# Reading the interface between a minibinder and ZapA

ZapA is a bacterial cell division protein that associates with FtsZ. The site considered here spans two of its helices and the neighbouring strands, and faces a 94-residue minibinder built from a sheet and helices. All structures and binding effects below are computed, and none is measured.

Target sequence: MAKEVNIKIYGQEYRLRTDAQPKVIEECANYLSETMKQVAGSDTSSTPQLRLVIFAAMNIAAQLFECKKKKDEVINQVEAKTIAITEFIEDKISDIESSQN

Starting binder: SSSVPYAVEPDEDDPDSFFVKVEIDGETFELDGDSEAESEEEKEAQMLGFLQELIAALGREREKLDDGDPDAELINALHDLLAAIAESAEDELS

Predicted starting complex, target first:
């Protein structure tokens, strides 16, 4: 159930509607703030805040989808190996059935 | 390890210029900050449009996931945070 909450990101407060657990939304907001700090580096006063937010969001999205891509690659590799093993077993069964004649 | 993710690379020759590339489920999203000279207002509107496209992409990915998927929780949280930021930025531009 979505709730309206206030959350602070990089010193600015936002009101948002979310059904994410409070722990998850707070952790994401903190990570976003830290990423904004990293993107700003030593030049924190000259860069518009909207630009920092976009770069931080892009960094986080890239990390999230790279992690998802790696998970999908592992799953695909397991599936491919399962198919190969199944085909190998079927071939051996077929060999056995043919030789029993 | 790097302090900046692989998909975001500042331009080494011009620190005020940047190129951002993100791949989401086979779709590529690019923002080139080293384009033609534009007003700061035009740059912010372009950036806001890009952010809104990213939010939409996150929403589509969330719809693909079961509620029990750990990625669903993270995508949902990120989506909601970015949507709040985009709404605030829209108010500032209007």

Each variant is made from the current lead, initially the starting binder, and compared with it. Target residues are labelled ZapA; all others belong to the binder.

## The binder's helices

Glu44 grazes ZapA Pro48 and Leu50, Glu61 lies against ZapA Phe65, and Leu78 rests on ZapA Ile60. What happens to binding with Glu44Asp + Glu61Arg + Leu78Ala?

Prediction: It likely goes down. Asp44 meets ZapA Leu50 and Arg61 adds ZapA Lys68, but Ala78 loses ZapA Ile60. Lost hydrophobic bulk or charge repulsion could be responsible.

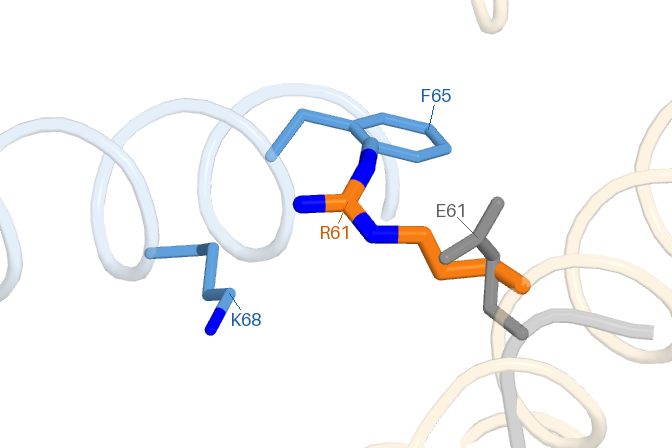
Glu61Arg beside ZapA Phe65 and Lys68, with the old side chain gray, the new one orange and target residues blue. Dashes in these pictures mark polar contacts in a single prediction; the text follows the consensus of the predictions, so the two can differ.

Glu73 contacts ZapA Val24, and Ile75 contacts ZapA Leu64. Is the Glu73Asp + Ile75Val variant worse at binding than the current lead?

Prediction: No, they look comparable. Asp73 keeps its contact while Val75 retains only a light one, suggesting that both positions tolerate shortening.

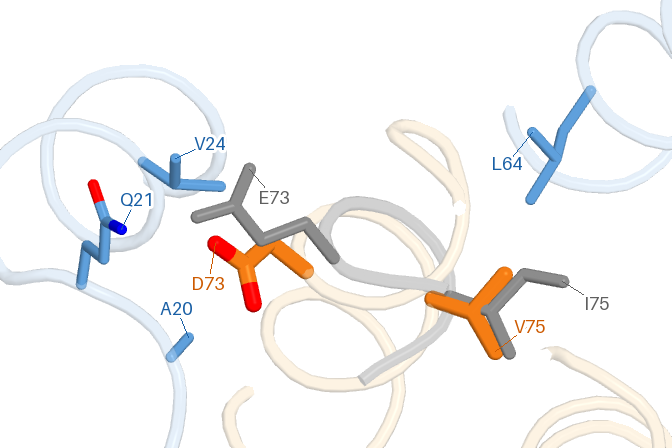
Glu73Asp + Ile75Val near ZapA Val24 and Leu64.

Ala84 sits against ZapA Leu16. How does Ala84Leu affect the bound state?

Prediction: It is likely destabilised. Leu84 adds ZapA Tyr14, but Ile85 and Ser88 lose that ring, and Leu81 loses ZapA Ile25. The larger side chain seems to displace its neighbours.

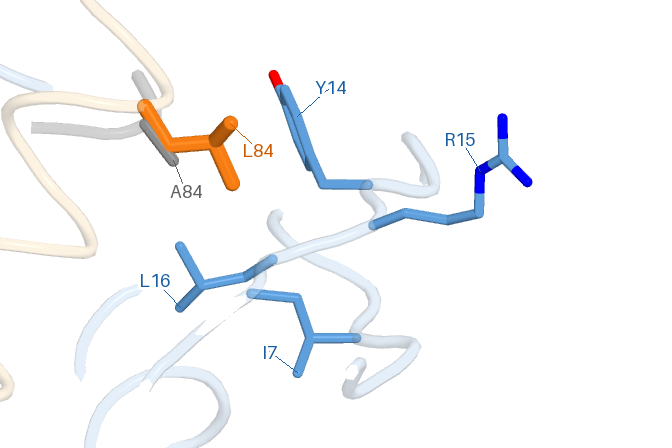
Ala84Leu beside ZapA Tyr14 and Leu16.

Phe50 rests on ZapA Met58, and Ala77 fits against ZapA Ile25 and Cys28. What happens to binding with Phe50Tyr + Ala77Leu?

Prediction: It likely drops sharply, and no reliable complex emerges. A buried hydroxyl at 50 or crowding at 77 could explain this.

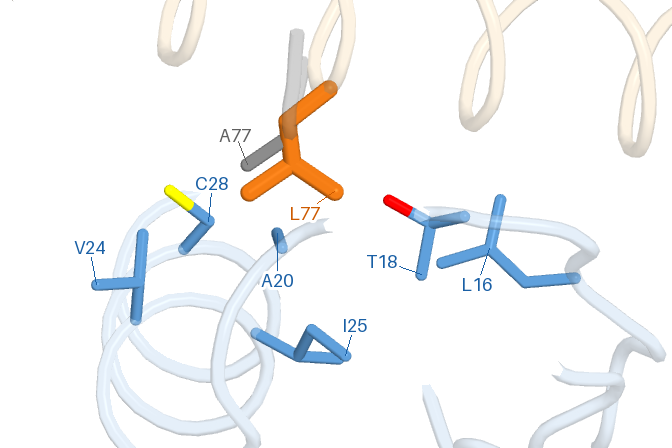
Ala77Leu near ZapA Val24, Ile25 and Cys28.

Leu82 contacts ZapA Ala57. Does Leu82Glu bind less well than the current lead?

Prediction: Yes, it is expected to be far worse, with no dependable binding geometry. Burying a carboxylate against a nonpolar surface probably costs too much.

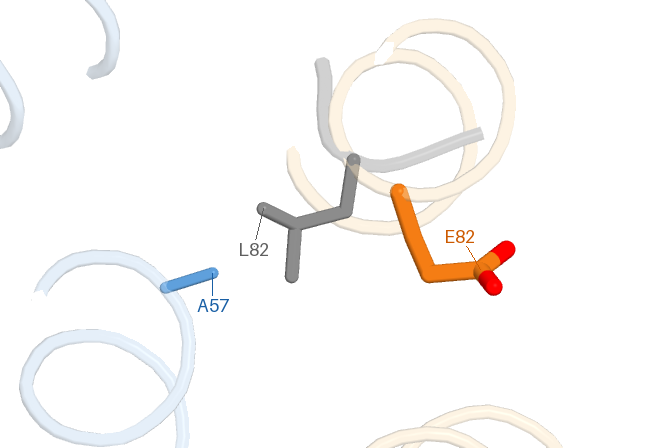
Leu82Glu beside ZapA Ala57.

## The sheet and its neighbouring helices

In the sheet, Phe18 lies against ZapA Phe55, while Ala89 on the second helix grazes ZapA Leu50. How would you characterise the impact of Phe18Tyr + Ala89Lys on the bound state?

Prediction: It is likely stabilised, and this variant becomes the current lead. Tyr18 preserves the aromatic contact, and Lys89 settles onto ZapA Leu50, presumably through its long hydrocarbon stem. Either replacement could supply the gain.

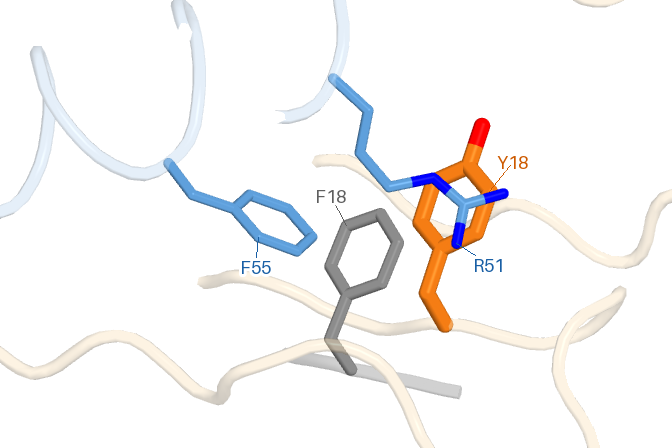
Phe18Tyr beside ZapA Arg51 and Phe55.

Pro10 brushes ZapA Arg51. Glu73 now contacts ZapA Ala20, Gln21 and Val24, hydrogen bonding to the backbone of that glutamine. What happens to binding with Pro10Ile + Glu73Tyr?

Prediction: It likely stays put, so the lead is kept. Ile10 gains ZapA Phe55, while Tyr73 only skims ZapA Val24. These changes may cancel, or both may matter little.

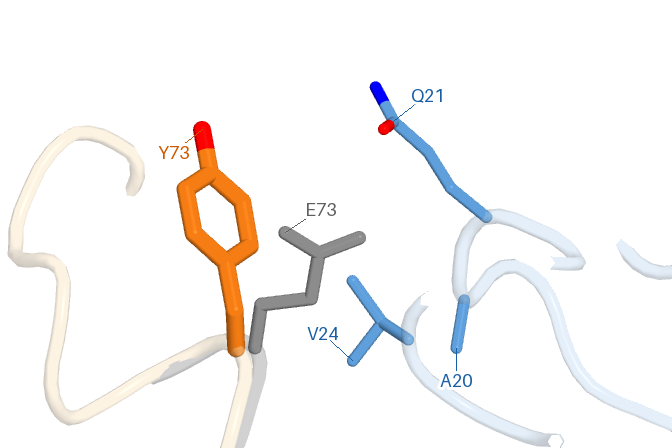
Glu73Tyr near ZapA Ala20, Gln21 and Val24.

Leu54 and Leu82 both meet ZapA Ala57. Is Leu54Asp + Leu82Ala worse at binding than the current lead?

Prediction: Yes, far worse, and the modelled binder finds no convincing position. A buried charge and a cavity probably spoil this hydrophobic patch, though their separate costs are unknown.

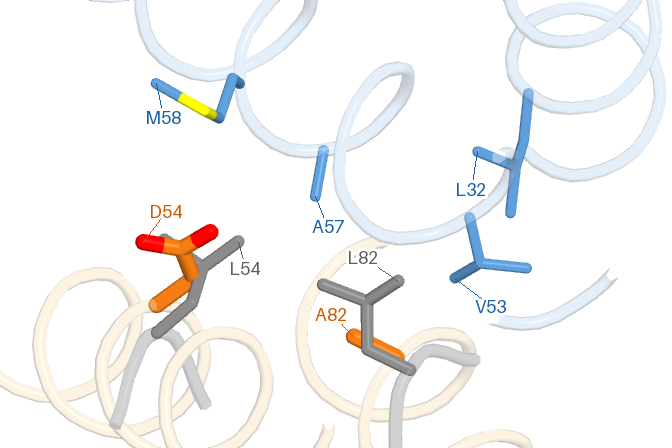
Leu54Asp + Leu82Ala around ZapA Val53, Ala57 and Met58.

Ala77 nestles against ZapA Ile25 and Cys28. What does Ala77Asp do to the bound state?

Prediction: It is likely strongly destabilised, leaving no trustworthy arrangement. This lone replacement suggests that the snug, nonpolar spot cannot accommodate aspartate's size and charge.

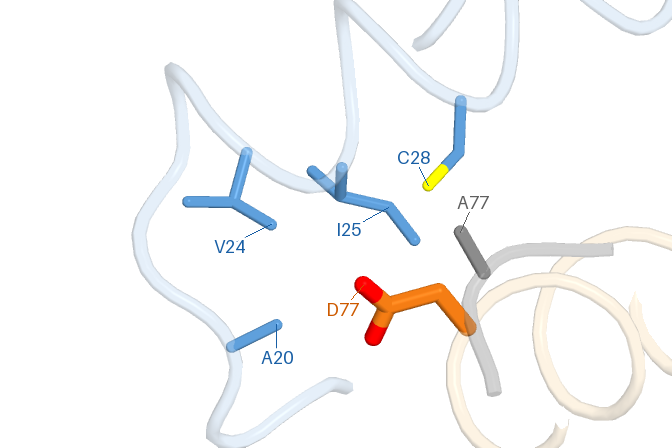
Ala77Asp near ZapA Val24, Ile25 and Cys28.

Val8, on the first strand, makes no consistent target contact. What happens to binding with Val8Ile?

Prediction: It likely stays about level, and the replacement is not kept. Ile8 reaches ZapA Phe55 and Met58, but Ile75 loses ZapA Leu64, which may offset any benefit.

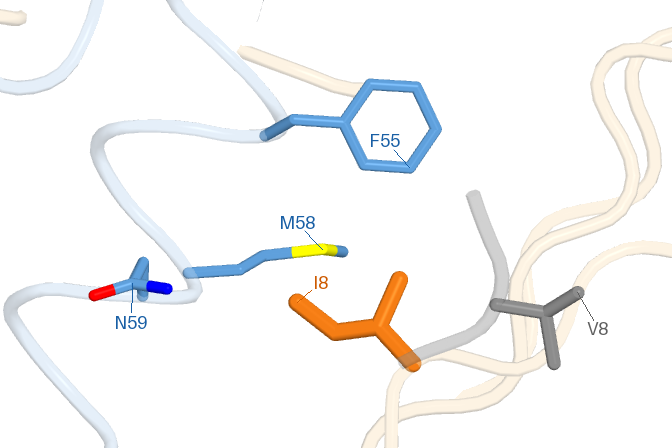
Val8Ile near ZapA Phe55 and Met58, with the old binder superimposed on the new pose.

## Along ZapA's helices and strand edge

Met47, on the first helix, lies across ZapA Leu50, Arg51 and Ile54. Is Met47Glu worse at binding than the current lead?

Prediction: No, it is expected to be better, and it becomes the current lead. Glu47 keeps those contacts and forms a salt bridge with ZapA Arg51. Having a charged partner probably explains why a carboxylate suits this position.

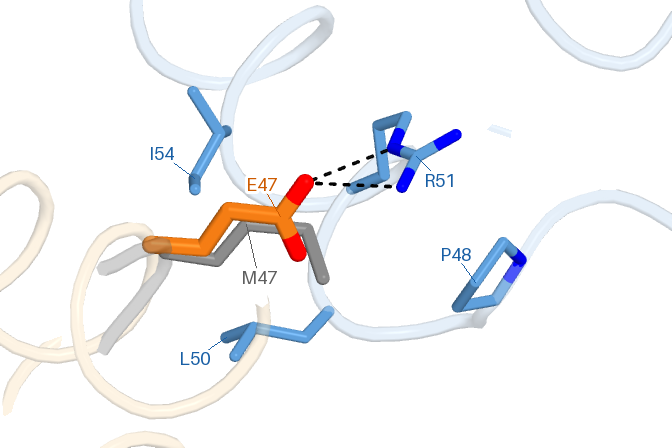
Met47Glu beside ZapA Leu50, Arg51 and Ile54.

Tyr6 lightly touches ZapA Met58 and Ala62. How does Tyr6Ala affect the bound state?

Prediction: It is likely almost unaltered, and the lead stands. Ala6 grazes ZapA Met58 and Asn59, so the ring appears to contribute little.

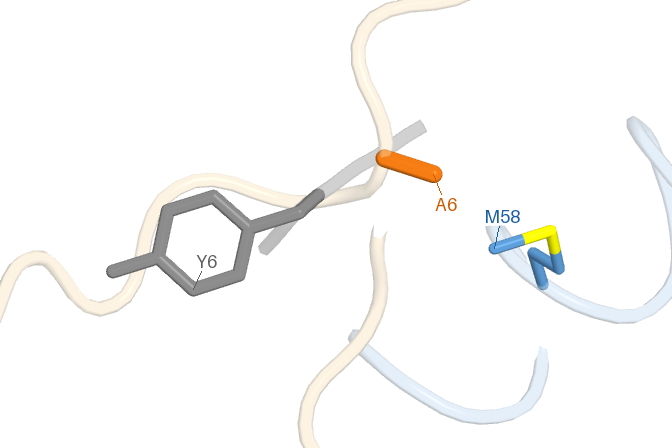
Tyr6Ala beside ZapA Met58.

Alongside those light Tyr6 contacts, Leu58 rests on ZapA Phe65, and Ala84 skims ZapA Tyr14 and Leu16. What happens to binding with Tyr6Ser + Leu58Asp + Ala84Ser?

Prediction: It likely falls steeply, with no credible complex. Position 6 tolerates losing its ring, so suspicion falls mainly on Asp58 facing an aromatic surface, although the serines may contribute.

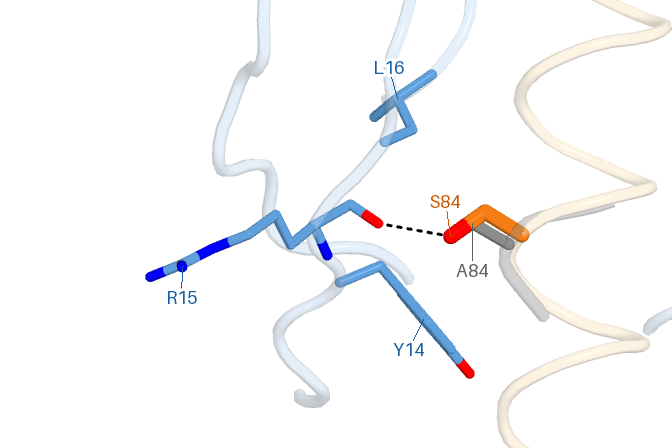
Ala84Ser near ZapA Tyr14, Arg15 and Leu16.

Ala77 contacts ZapA Ile25 and Cys28, Asp80 hydrogen bonds to ZapA Thr18, and Ser88 meets ZapA Tyr14. Does Ala77Lys + Asp80Tyr + Ser88Glu bind less well than the current lead?

Prediction: Yes, it is expected to be much worse. Lys77 trades ZapA Ile25 for Val24, Tyr80 loses the hydrogen bond, and Glu88 stays on ZapA Tyr14. Crowding at 77 and the missing bond are both plausible causes.

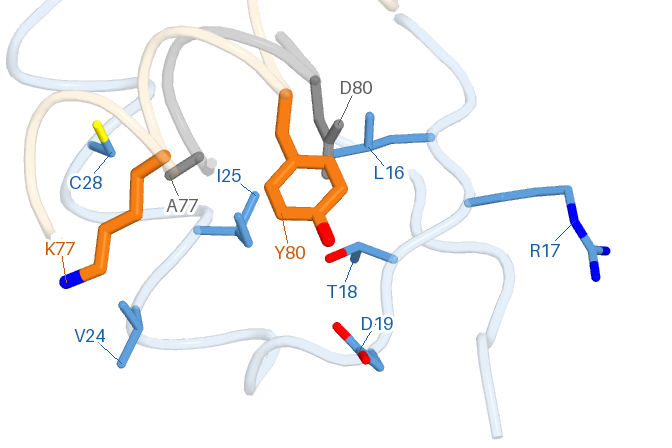
Asp80Tyr + Ala77Lys near ZapA Thr18, Val24, Ile25 and Cys28.

## The central strands and second helix

Val20 lies on ZapA Phe55 and Met58, and Phe29 grazes that methionine. Glu73 contacts ZapA Val24 and hydrogen bonds to ZapA Gln21. How would you characterise the impact of Val20Ala + Phe29Tyr + Glu73Ile on the bound state?

Prediction: It is likely stabilised, making this the current lead. Ala20 and Tyr29 keep the same partners, Ile73 retains ZapA Val24 without the hydrogen bond, and Ile24 gains ZapA Ala61. These contacts do not clearly explain the improvement.

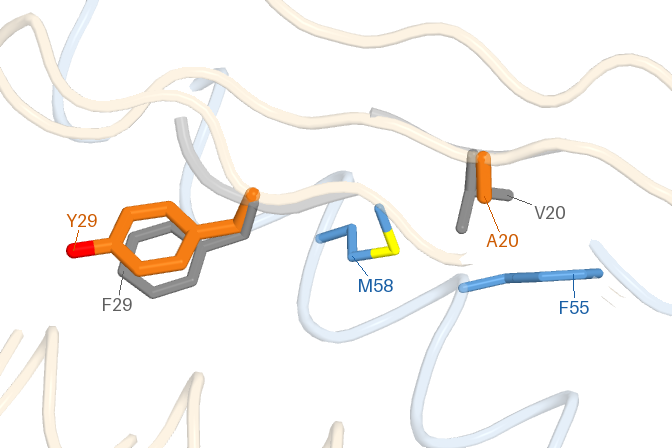
Val20Ala + Phe29Tyr beside ZapA Phe55 and Met58.

Ala20 meets ZapA Phe55 and Met58, Glu47 pairs with ZapA Arg51, and Ile85 fits among ZapA Ile9, Tyr14 and Val53. What happens to binding with Ala20Pro + Glu47Lys + Ile85Tyr?

Prediction: It likely goes down. Pro20 keeps its contacts and Lys47 loses the salt bridge. Tyr85 gives up ZapA Ile9 but hydrogen bonds to the backbone of ZapA Pro48 and Leu50. Those bonds apparently cannot offset the losses or possible strand distortion by proline.

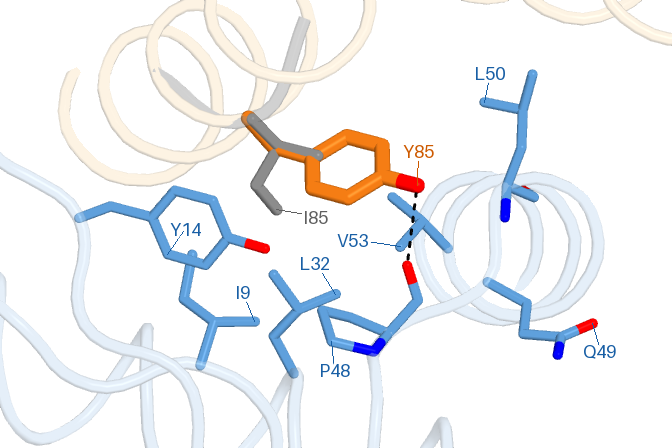
Ile85Tyr among ZapA Ile9, Tyr14, Pro48, Leu50 and Val53.

Glu87 has no persistent target contact. Is Glu87Arg worse at binding than the current lead?

Prediction: No, they look comparable, and the lead is retained. Arg87 only brushes ZapA Arg15, Leu16 and Arg17, suggesting an exposed position indifferent to charge.

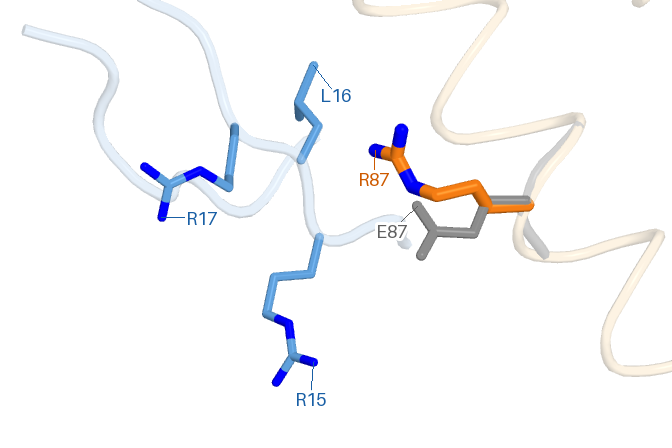
Glu87Arg near ZapA Arg15, Leu16 and Arg17.

Ile24 contacts ZapA Ala61 and Phe65, Leu74 grazes ZapA Cys28 and Leu64, and Ala77 rests on that cysteine. What does Ile24Phe + Leu74Phe + Ala77Pro do to the bound state?

Prediction: It is likely destabilised. Phe24 keeps its partners, Phe74 reaches ZapA Tyr31 and Ile60, and Pro77 adds ZapA Ile25. However, Leu58 loses ZapA Phe65, and Leu65 and Asp71 lose ZapA Lys68. The rings may shift the packing, or proline may bend the helix.

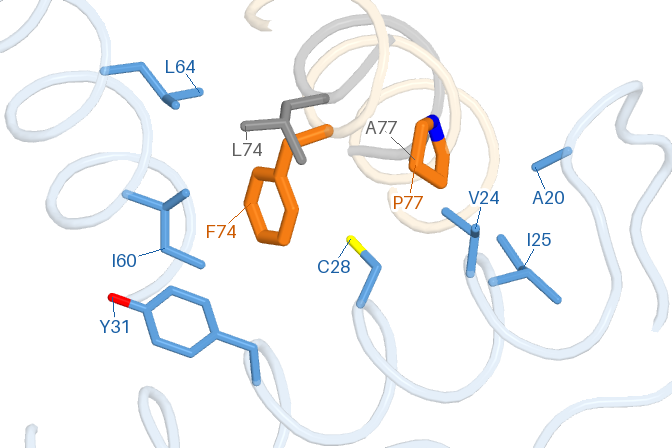
Leu74Phe + Ala77Pro near ZapA Ile25, Cys28, Tyr31, Ile60 and Leu64.

## What ZapA wants from a binder

The best design carries Phe18Tyr + Val20Ala + Phe29Tyr + Met47Glu + Glu73Ile + Ala89Lys. It is predicted to bind far better than the starting binder, with a confidently modelled interface.

Final binder: SSSVPYAVEPDEDDPDSYFAKVEIDGETYELDGDSEAESEEEKEAQELGFLQELIAALGREREKLDDGDPDAILINALHDLLAAIAESKEDELS

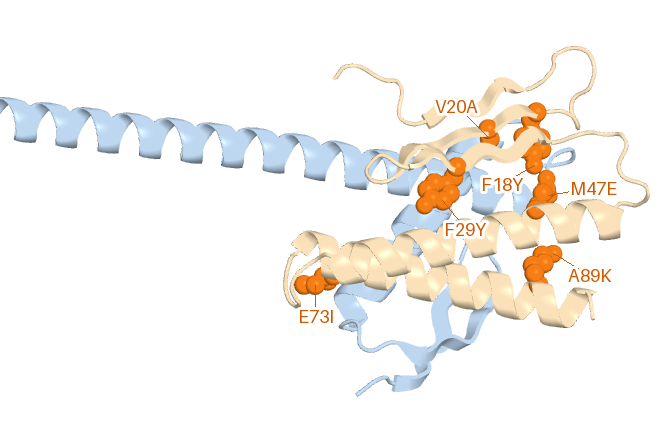
The final complex, with ZapA pale blue, the binder pale orange and side chains that differ from the start as orange spheres.

The predictions favor a continuous hydrophobic centre. Tyr18, Ala20, Val22, Ile24, Phe50 and Leu58 cover ZapA Phe55, Met58, Ala62 and Phe65. Leu81, Leu82 and Ile85 supply aliphatic bulk against ZapA Ile9, Ile25, Val53 and Ala57. Leu54 and Leu78 also appear worth keeping, although they change only in combination with other replacements.

Small side chains are favored at 77 and 84, where the second helix approaches ZapA closely. Every variant replacing either alanine is predicted to bind less well.

Charged residues appear to belong where they have partners: Glu47 with ZapA Arg51, Asp80 with ZapA Thr18, and Asp71 with ZapA Lys71. Only the benefit of Glu47 is isolated. Positions 6, 8, 73 and 87 seem permissive.

The predictions argue against carboxylates at 77 and 82, and probably at 54 and 58. They also discourage added bulk that gains a local contact while displacing the packing around it.